The target was a DUF1797 family protein from Limosilactobacillus.

Target sequence: MIREKGMSLAEQSELVKIVKRLEAMQDDRSRNRQSRTFTMFGVAVCDVTYLHDEGIFILVQLDNSERYRFDKLDLAAIEIYRCLYDFQESF

Starting minibinder: MEEEVEELQRGFEEAVEAKDVEKAASYFAALFRLFRGNREKMRSALSEPFGQFRQLLDLARASQ

Predicted complex (target, then binder):
């Protein structure tokens, strides 16, 4: 039995969506730059760019313009998940 | 906090072994909630579990 509350179908679905989207960015070599916007409730929350030549993800949190760089998909995904979670909690 | 983390980690590992994607995601979200207030700790504590979750997703896709 899970003792913590707060887990939802939307949270579970977000993890899978994030992984699939970042993997698609890494797999798409038609351009050096691959960019995606993550949205929630119709609002853009963060922009993510993958630079194939450098092997890095660049994340921009749109409400405060903070920027993060990651050389691993897992770290980028965790930070995207945090951005979406914090946005949802702001309501 | 340490006992709750260990329980959630165990539940996560059991869900991964059972190939239960929904349960594994639920345990990951619970672990995330415990660490989200400290970004360095969040990254260090969740990197390995997230990697295991990704491997689980890869196996699920390969079996379809």
């Amino acid at each position: 039995m899970i003792r913590e509350k707060g887990m939802s179908l939307a949270e579970q679905s977000e993890l899978v969506k994030i992984v699939k989207r970042l993997e698609a960015m890494q797999d798409d070599r038609s351009r050096n730059r691959q960019s995606r916007t993550f949205t929630m409730f119709g609002v853009a929350v963060c922009d993510v760019t993958y630079l194939h030549d450098e092997g890095i993800f660049i994340l921009v949190q749109l409400d405060n313009s903070e920027r993060y760089r990651f050389d691993k998909l897992d770290l980028a995904a965790i930070e995207i998940y945090r951005c979406l979670y914090d946005f949802q909690e702001s309501f | 906090m340490e006992e709750e983390v260990e329980e959630l980690q165990r539940g996560f590992e059991e869900a991964v072994e059972a190939k239960d994607v929904e349960k594994a995601a639920s345990y990951f979200a619970a672990l995330f909630r415990l660490f989200r207030g400290n970004r360095e700790k969040m990254r260090s504590a969740l990197s390995e579990p997230f990697g295991q979750f990704r491997q689980l997703l890869d196996l699920a896709r390969a079996s379809q």

All structures and binding effects here were computed rather than measured.

## Round 1: L46F and Q52G

With L46F and Q52G in place, the target was predicted to be engaged far worse than by the running best, still the starting design. In binder helix 3, L46 had packed against target I78, while Q52 had no steady partner. The variant could not be placed reliably. The ring may have crowded I78, or glycine may have loosened the helix; the pair did not separate these possibilities.

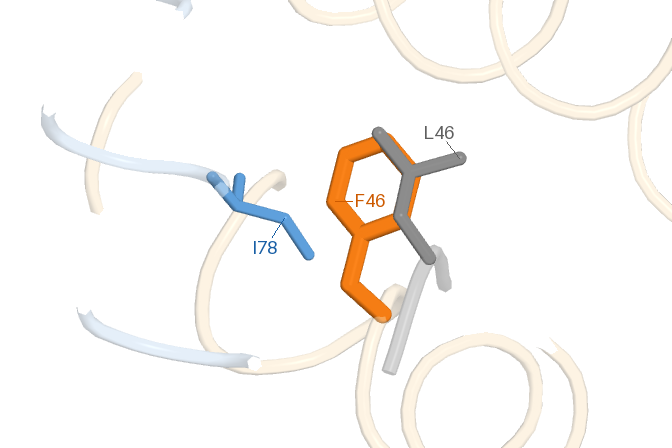
L46F beside target I78, with the old side chain gray, the new one orange and target residues blue. The close-ups each come from a single predicted structure, whose polar contacts are dashed; only those that persist from model to model count as bonds in the text.

## Round 2: R36L

Benchmarked against the running best, the R36L variant ranked lower for predicted binding. R36, in binder helix 2, had rested on target Y85 and formed a salt bridge with target D86. Leucine kept the packing but could not supply the charge, which probably explained the drop. Binder S26 also lost its packing against target M7.

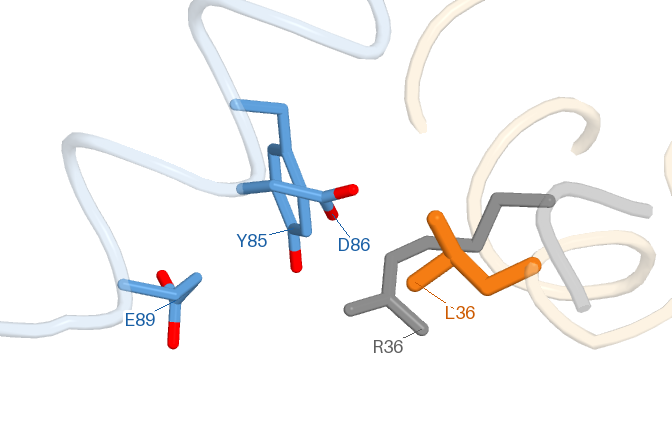
R36L with target Y85, D86 and E89.

## Round 3: L57Y

What L57Y did to predicted binding, relative to the running best, was reduce it. L57 in binder helix 3 had made a hydrophobic contact with target V16. No dependable pose emerged for tyrosine, so I can only infer that its larger, polar-tipped ring fitted that surface less well.

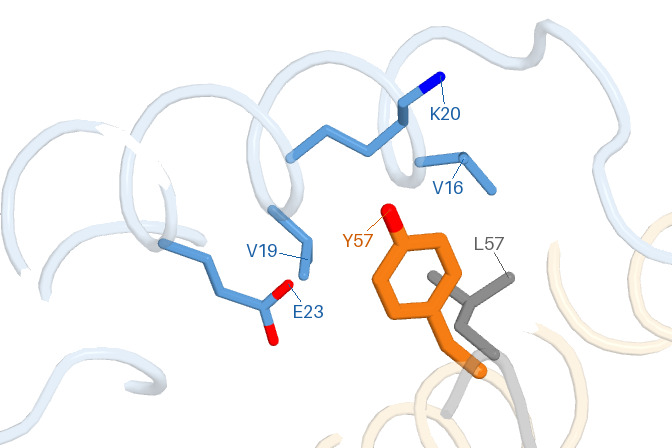
L57Y with target V16, V19, K20 and E23.

## Round 4: A29L

Quick pass on A29L: it seemed to hurt predicted binding badly. The small A29 of binder helix 2 had sat against target M7, and with leucine the binder's placement became uncertain. Alanine lets a helix approach its partner closely, so the extra bulk may have held the surfaces apart.

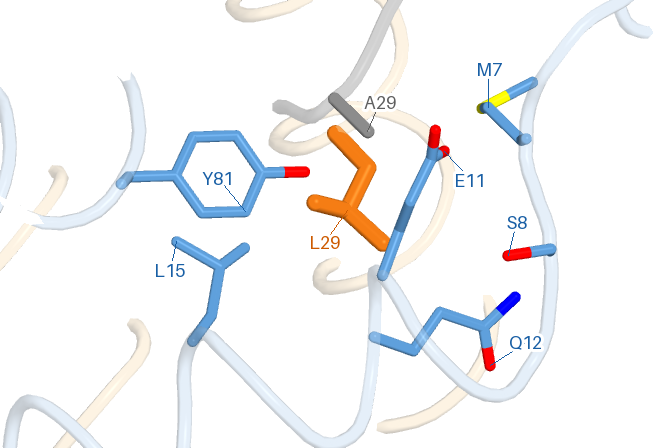
A29L laid onto the earlier design's pose, near target M7, E11, Q12 and Y81.

## Round 5: F32Q and L46H

With F32Q and L46H in place, modelled engagement of the target was far worse than for the running best. F32 in binder helix 2 had lain against target Y81, R82 and Y85, and binder L46 against target I78. The variant had no convincing bound arrangement. Both changes put polar groups at packing positions, where shedding water is costly without a hydrogen-bond partner, and either could have been responsible.

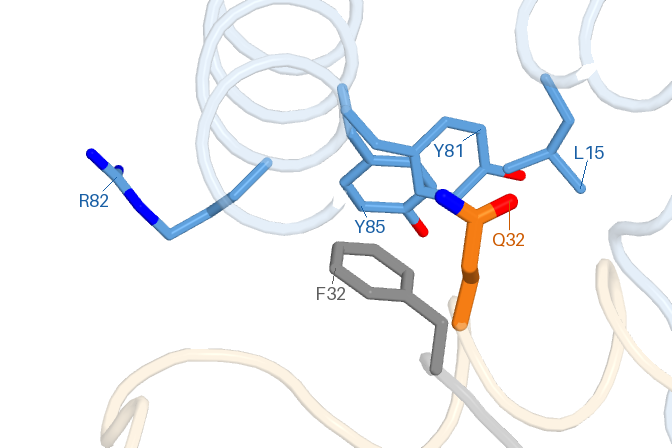
F32Q laid onto the earlier design's pose, with target L15, Y81, R82 and Y85.

## Round 6: F32E and R39N

Set against the running best, the variant with F32E and R39N ranked far lower for computed binding. R39 in binder helix 3 had packed against and hydrogen-bonded to target Y68, and formed a salt bridge with target E79, despite the target's positive R82 nearby. The new contacts were uncertain. Short, neutral asparagine could not replace that bridge, and glutamate probably suited the tyrosines around binder position 32 poorly.

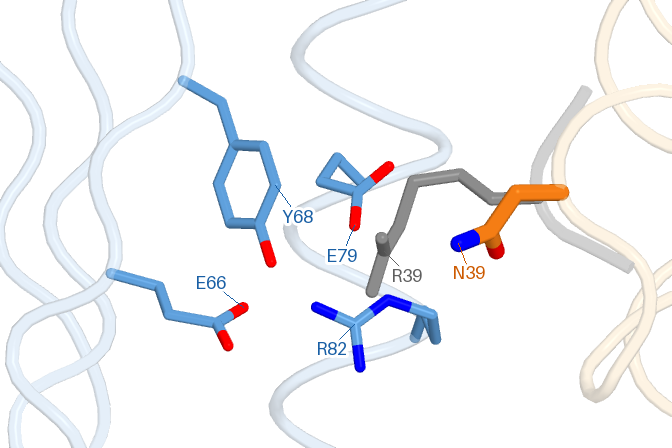
R39N laid onto the earlier design's pose, with target E66, Y68, E79 and R82.

## Round 7: G51S and D58R

What G51S and D58R did to predicted binding, relative to the running best, was improve it greatly. Both lay in binder helix 3. D58 had put a negative charge near target E23, whereas arginine brushed that glutamate with the opposite charge. Position 51 only grazed target D74, before and after. Elsewhere, binder F50 gained packing with target L15, and binder F53 with target V16.

Relief of repulsion was a plausible cause, though replacing glycine may also have steadied the helix. Both changes were carried forward.

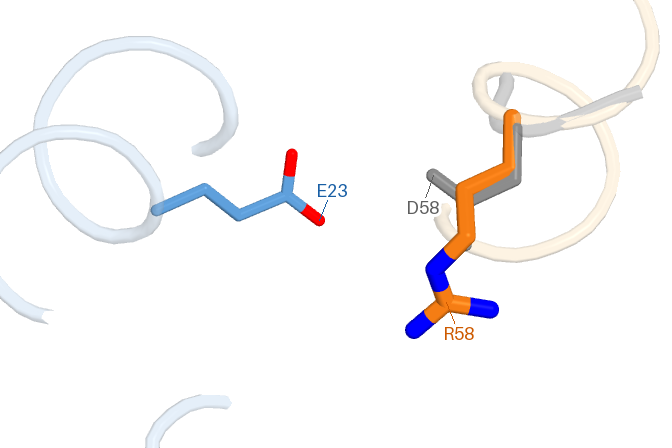
D58R beside target E23.

## Round 8: F28Y and S47T

Quick pass on F28Y with S47T: the pair seemed to hurt modelled binding severely. In binder helix 2, tyrosine kept phenylalanine's contacts with target L15 and Y81. In helix 3, S47 had skimmed target D74, L75 and I78, and threonine skimmed only L75 and I78. Packing was also lost between binder R43 and target F70, and between binder L46 and target I78. The added hydroxyl or the branched threonine may have nudged the helices out of position.

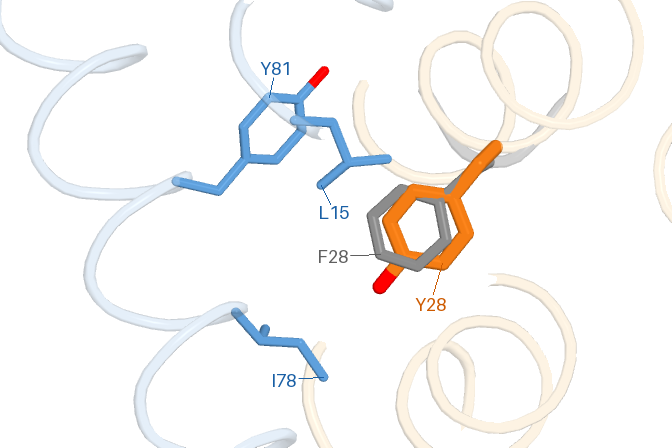
F28Y with target L15, I78 and Y81.

## Round 9: F50H and F53L

With F50H and F53L in place, the target was predicted to be held far less well than by the running best. On binder helix 3, F50 had spanned target L15, V19, D74, A77 and I78, while F53 covered target L15 and V16. The variant found no trustworthy pose. A polar ring and a smaller side chain together probably covered this largely hydrophobic patch poorly.

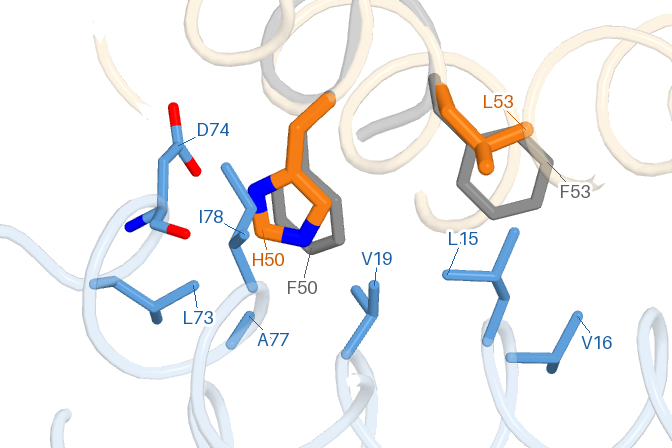
F50H and F53L laid onto the earlier design's pose, with target L15, V16, V19, D74, A77 and I78.

## Round 10: M42W

Benchmarked against the running best, M42W ranked far lower for predicted binding. M42 in binder helix 3 had nestled against target I78 and R82. Tryptophan kept those and reached target E79, but its neighbours lost packing: binder R39 with target Y68, and binder R43 with target F70 and L75. The rigid ring apparently made room for itself at their expense.

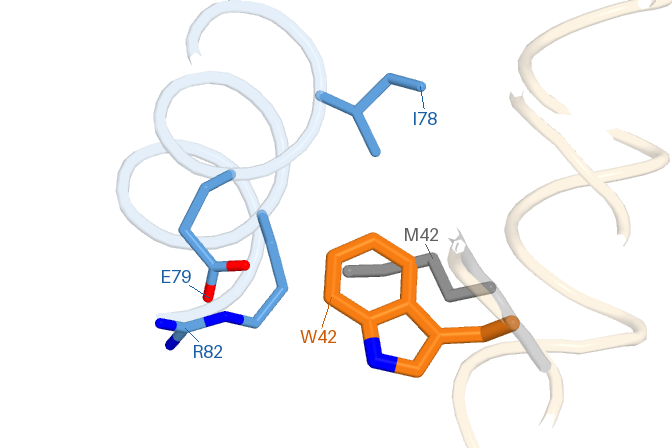
M42W with target I78, E79 and R82.

## Round 11: R43Q

The effect of R43Q on computed binding, relative to the running best, was to improve it. R43 in binder helix 3 had contacted target F70 and L75 and formed a salt bridge with target E79. Glutamine kept only L75, while binder F50 picked up target L73. The contacts did not readily explain the gain, though less positive charge near binder R39 and target R82 may have helped. R43Q joined the running best.

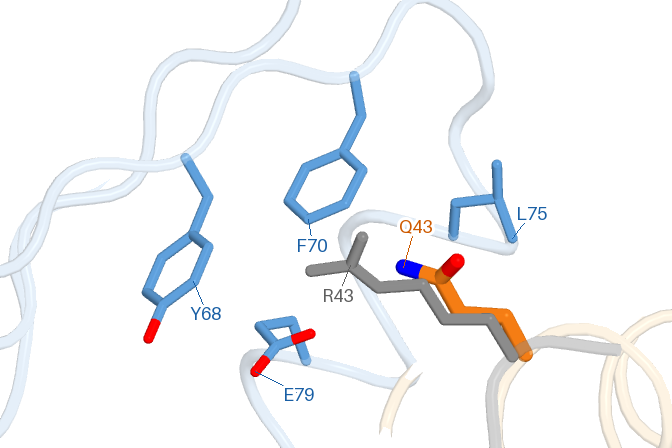
R43Q with target Y68, F70, L75 and E79.

## Round 12: F50P and L57G

Quick pass on F50P with L57G: predicted binding seemed to suffer heavily. Binder F50 had covered target L15, V19, L73, D74, A77 and I78, and binder L57 had met target V16 and V19. How the variant would sit was unresolved. Both changes removed hydrophobic bulk, and both proline and glycine tend to destabilize helices, so helix 3 itself may have been disrupted.

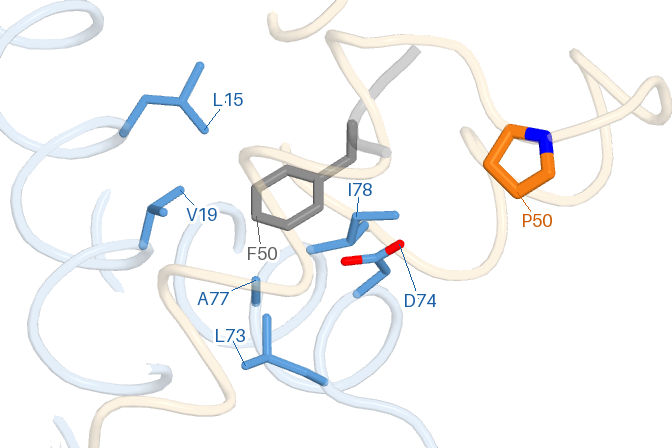
F50P laid onto the earlier design's pose, with target L15, V19, L73, D74, A77 and I78.

## Round 13: A29L and L46I

With A29L and L46I in place, modelled engagement fell far below that of the running best. Binder A29 had been in light contact with target E11 and Y81, and binder L46 still leaned on target I78. No reliable complex emerged. A29L had been very damaging alone in round 4, making crowding there the likelier cause and leaving isoleucine's effect unknown.

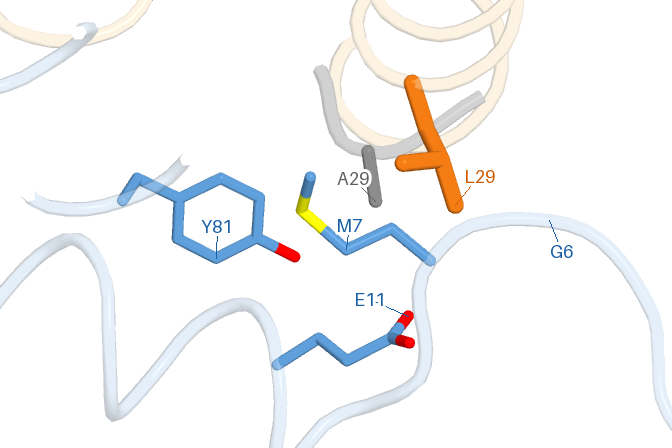
A29L with target G6, M7, E11 and Y81.

## Round 14: R33K and L57F

Compared with the running best, the variant with R33K and L57F ranked lower for predicted binding. In binder helix 2, lysine stayed against target Y85 but lost arginine's salt bridge to target E11. Phenylalanine kept leucine's contacts with target V16 and V19 and added K20, while binder R54 gained packing with target E23. The lost bridge may have outweighed these additions, or position 57 may have accommodated rings poorly, as round 3 suggested.

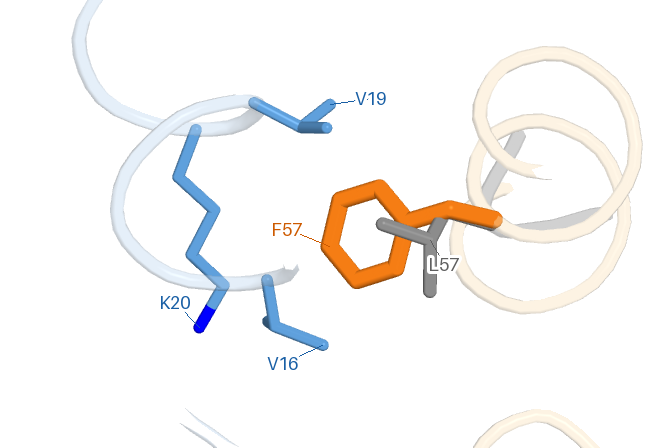
L57F with target V16, V19 and K20.

## Round 15: L34V and F50M

What L34V and F50M did to modelled binding, relative to the running best, was improve it. Position 34 in binder helix 2 had no steady target contact with either residue. Methionine at 50 kept target L15, D74, A77 and I78 but gave up V19 and L73, so the contacts alone did not explain the gain. Its flexible, nonpolar chain may have fitted more comfortably, or valine may have adjusted the binder's own packing. Both changes were carried forward.

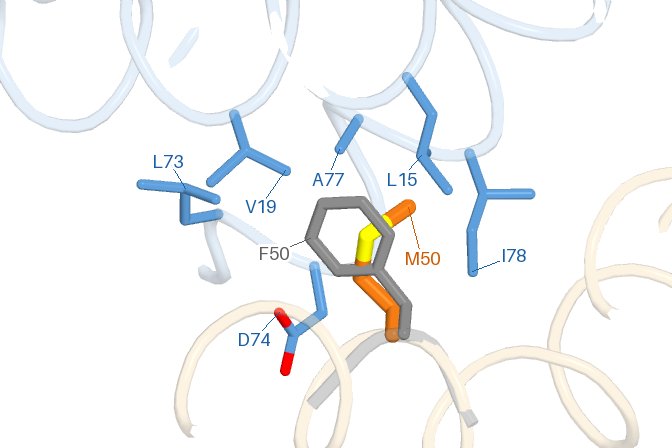
F50M with target L15, V19, L73, D74, A77 and I78.

## Round 16: E22T and L46P

Quick pass on E22T with L46P: the pair seemed to weaken predicted binding sharply. E22 in binder helix 2 had formed a salt bridge with target K5 and rested against target Q12; threonine held neither. Proline still met target I78, but binder R39, M42 and Q43 lost packing with target E79, I78 and L75, respectively. That pattern suggested a distorted helix 3 on top of the lost charge pair.

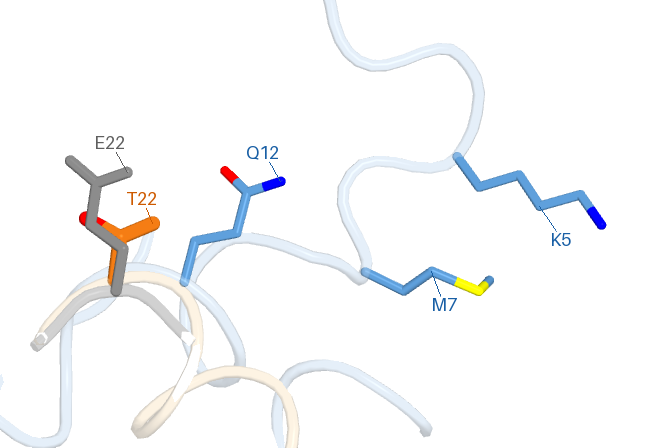
E22T with target K5, M7 and Q12.

## Round 17: F32L and R33V

With F32L and R33V in place, the target was predicted to be engaged about as well as by the running best. Leucine preserved the packing with target Y81, R82 and Y85, suggesting that binder position 32 did not require a ring. Valine kept target Y85 but lost the bridge to target E11, while binder A29 gained packing with target Y81. That bridge thus looked dispensable here, which weakened it as an explanation for round 14. Neither change was kept.

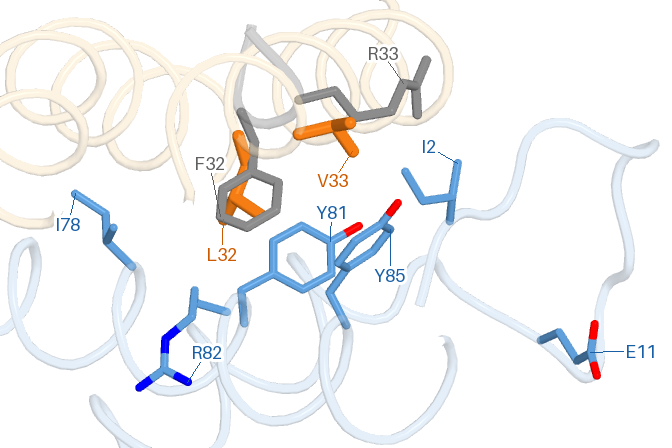
F32L and R33V with target E11, Y81, R82 and Y85.

## The overall best and what the target favored

The best design came from round 15 and carried L34V, R43Q, F50M, G51S and D58R. It was predicted to bind far better than the start, with a confidently modelled interface.

Final sequence: MEEEVEELQRGFEEAVEAKDVEKAASYFAALFRVFRGNREKMQSALSEPMSQFRQLLRLARASQ

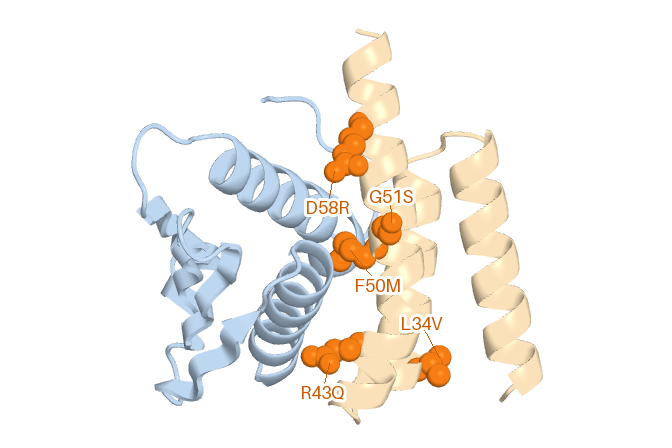
The final complex, with the target pale blue, the binder pale orange and side chains that differ from the start as orange spheres.

The predictions favored a hydrophobic binder face: F28, M42, L46, M50, F53 and L57 over the target's L15, V16, V19, A77, I78 and Y81. Phenylalanine or leucine suited binder position 32, against target Y81, R82 and Y85, while small alanine was preferred to leucine at binder position 29.

Around that face, they favored complementary charge: binder R54, R58 and R61 toward target E23, with R54 also reaching target D74, binder R39 toward target E79, and binder E22 toward target K5. Arginine beat leucine at binder position 36, but neutral glutamine beat arginine at 43, so not every salt bridge was worth keeping.

They disfavored extra bulk at binder positions 29 and 42, and tyrosine at 57. With less certainty, because the changes came in pairs, they also argued against an acid facing target E23, polar residues at binder positions 32, 46 and 50, and proline or glycine within helix 3.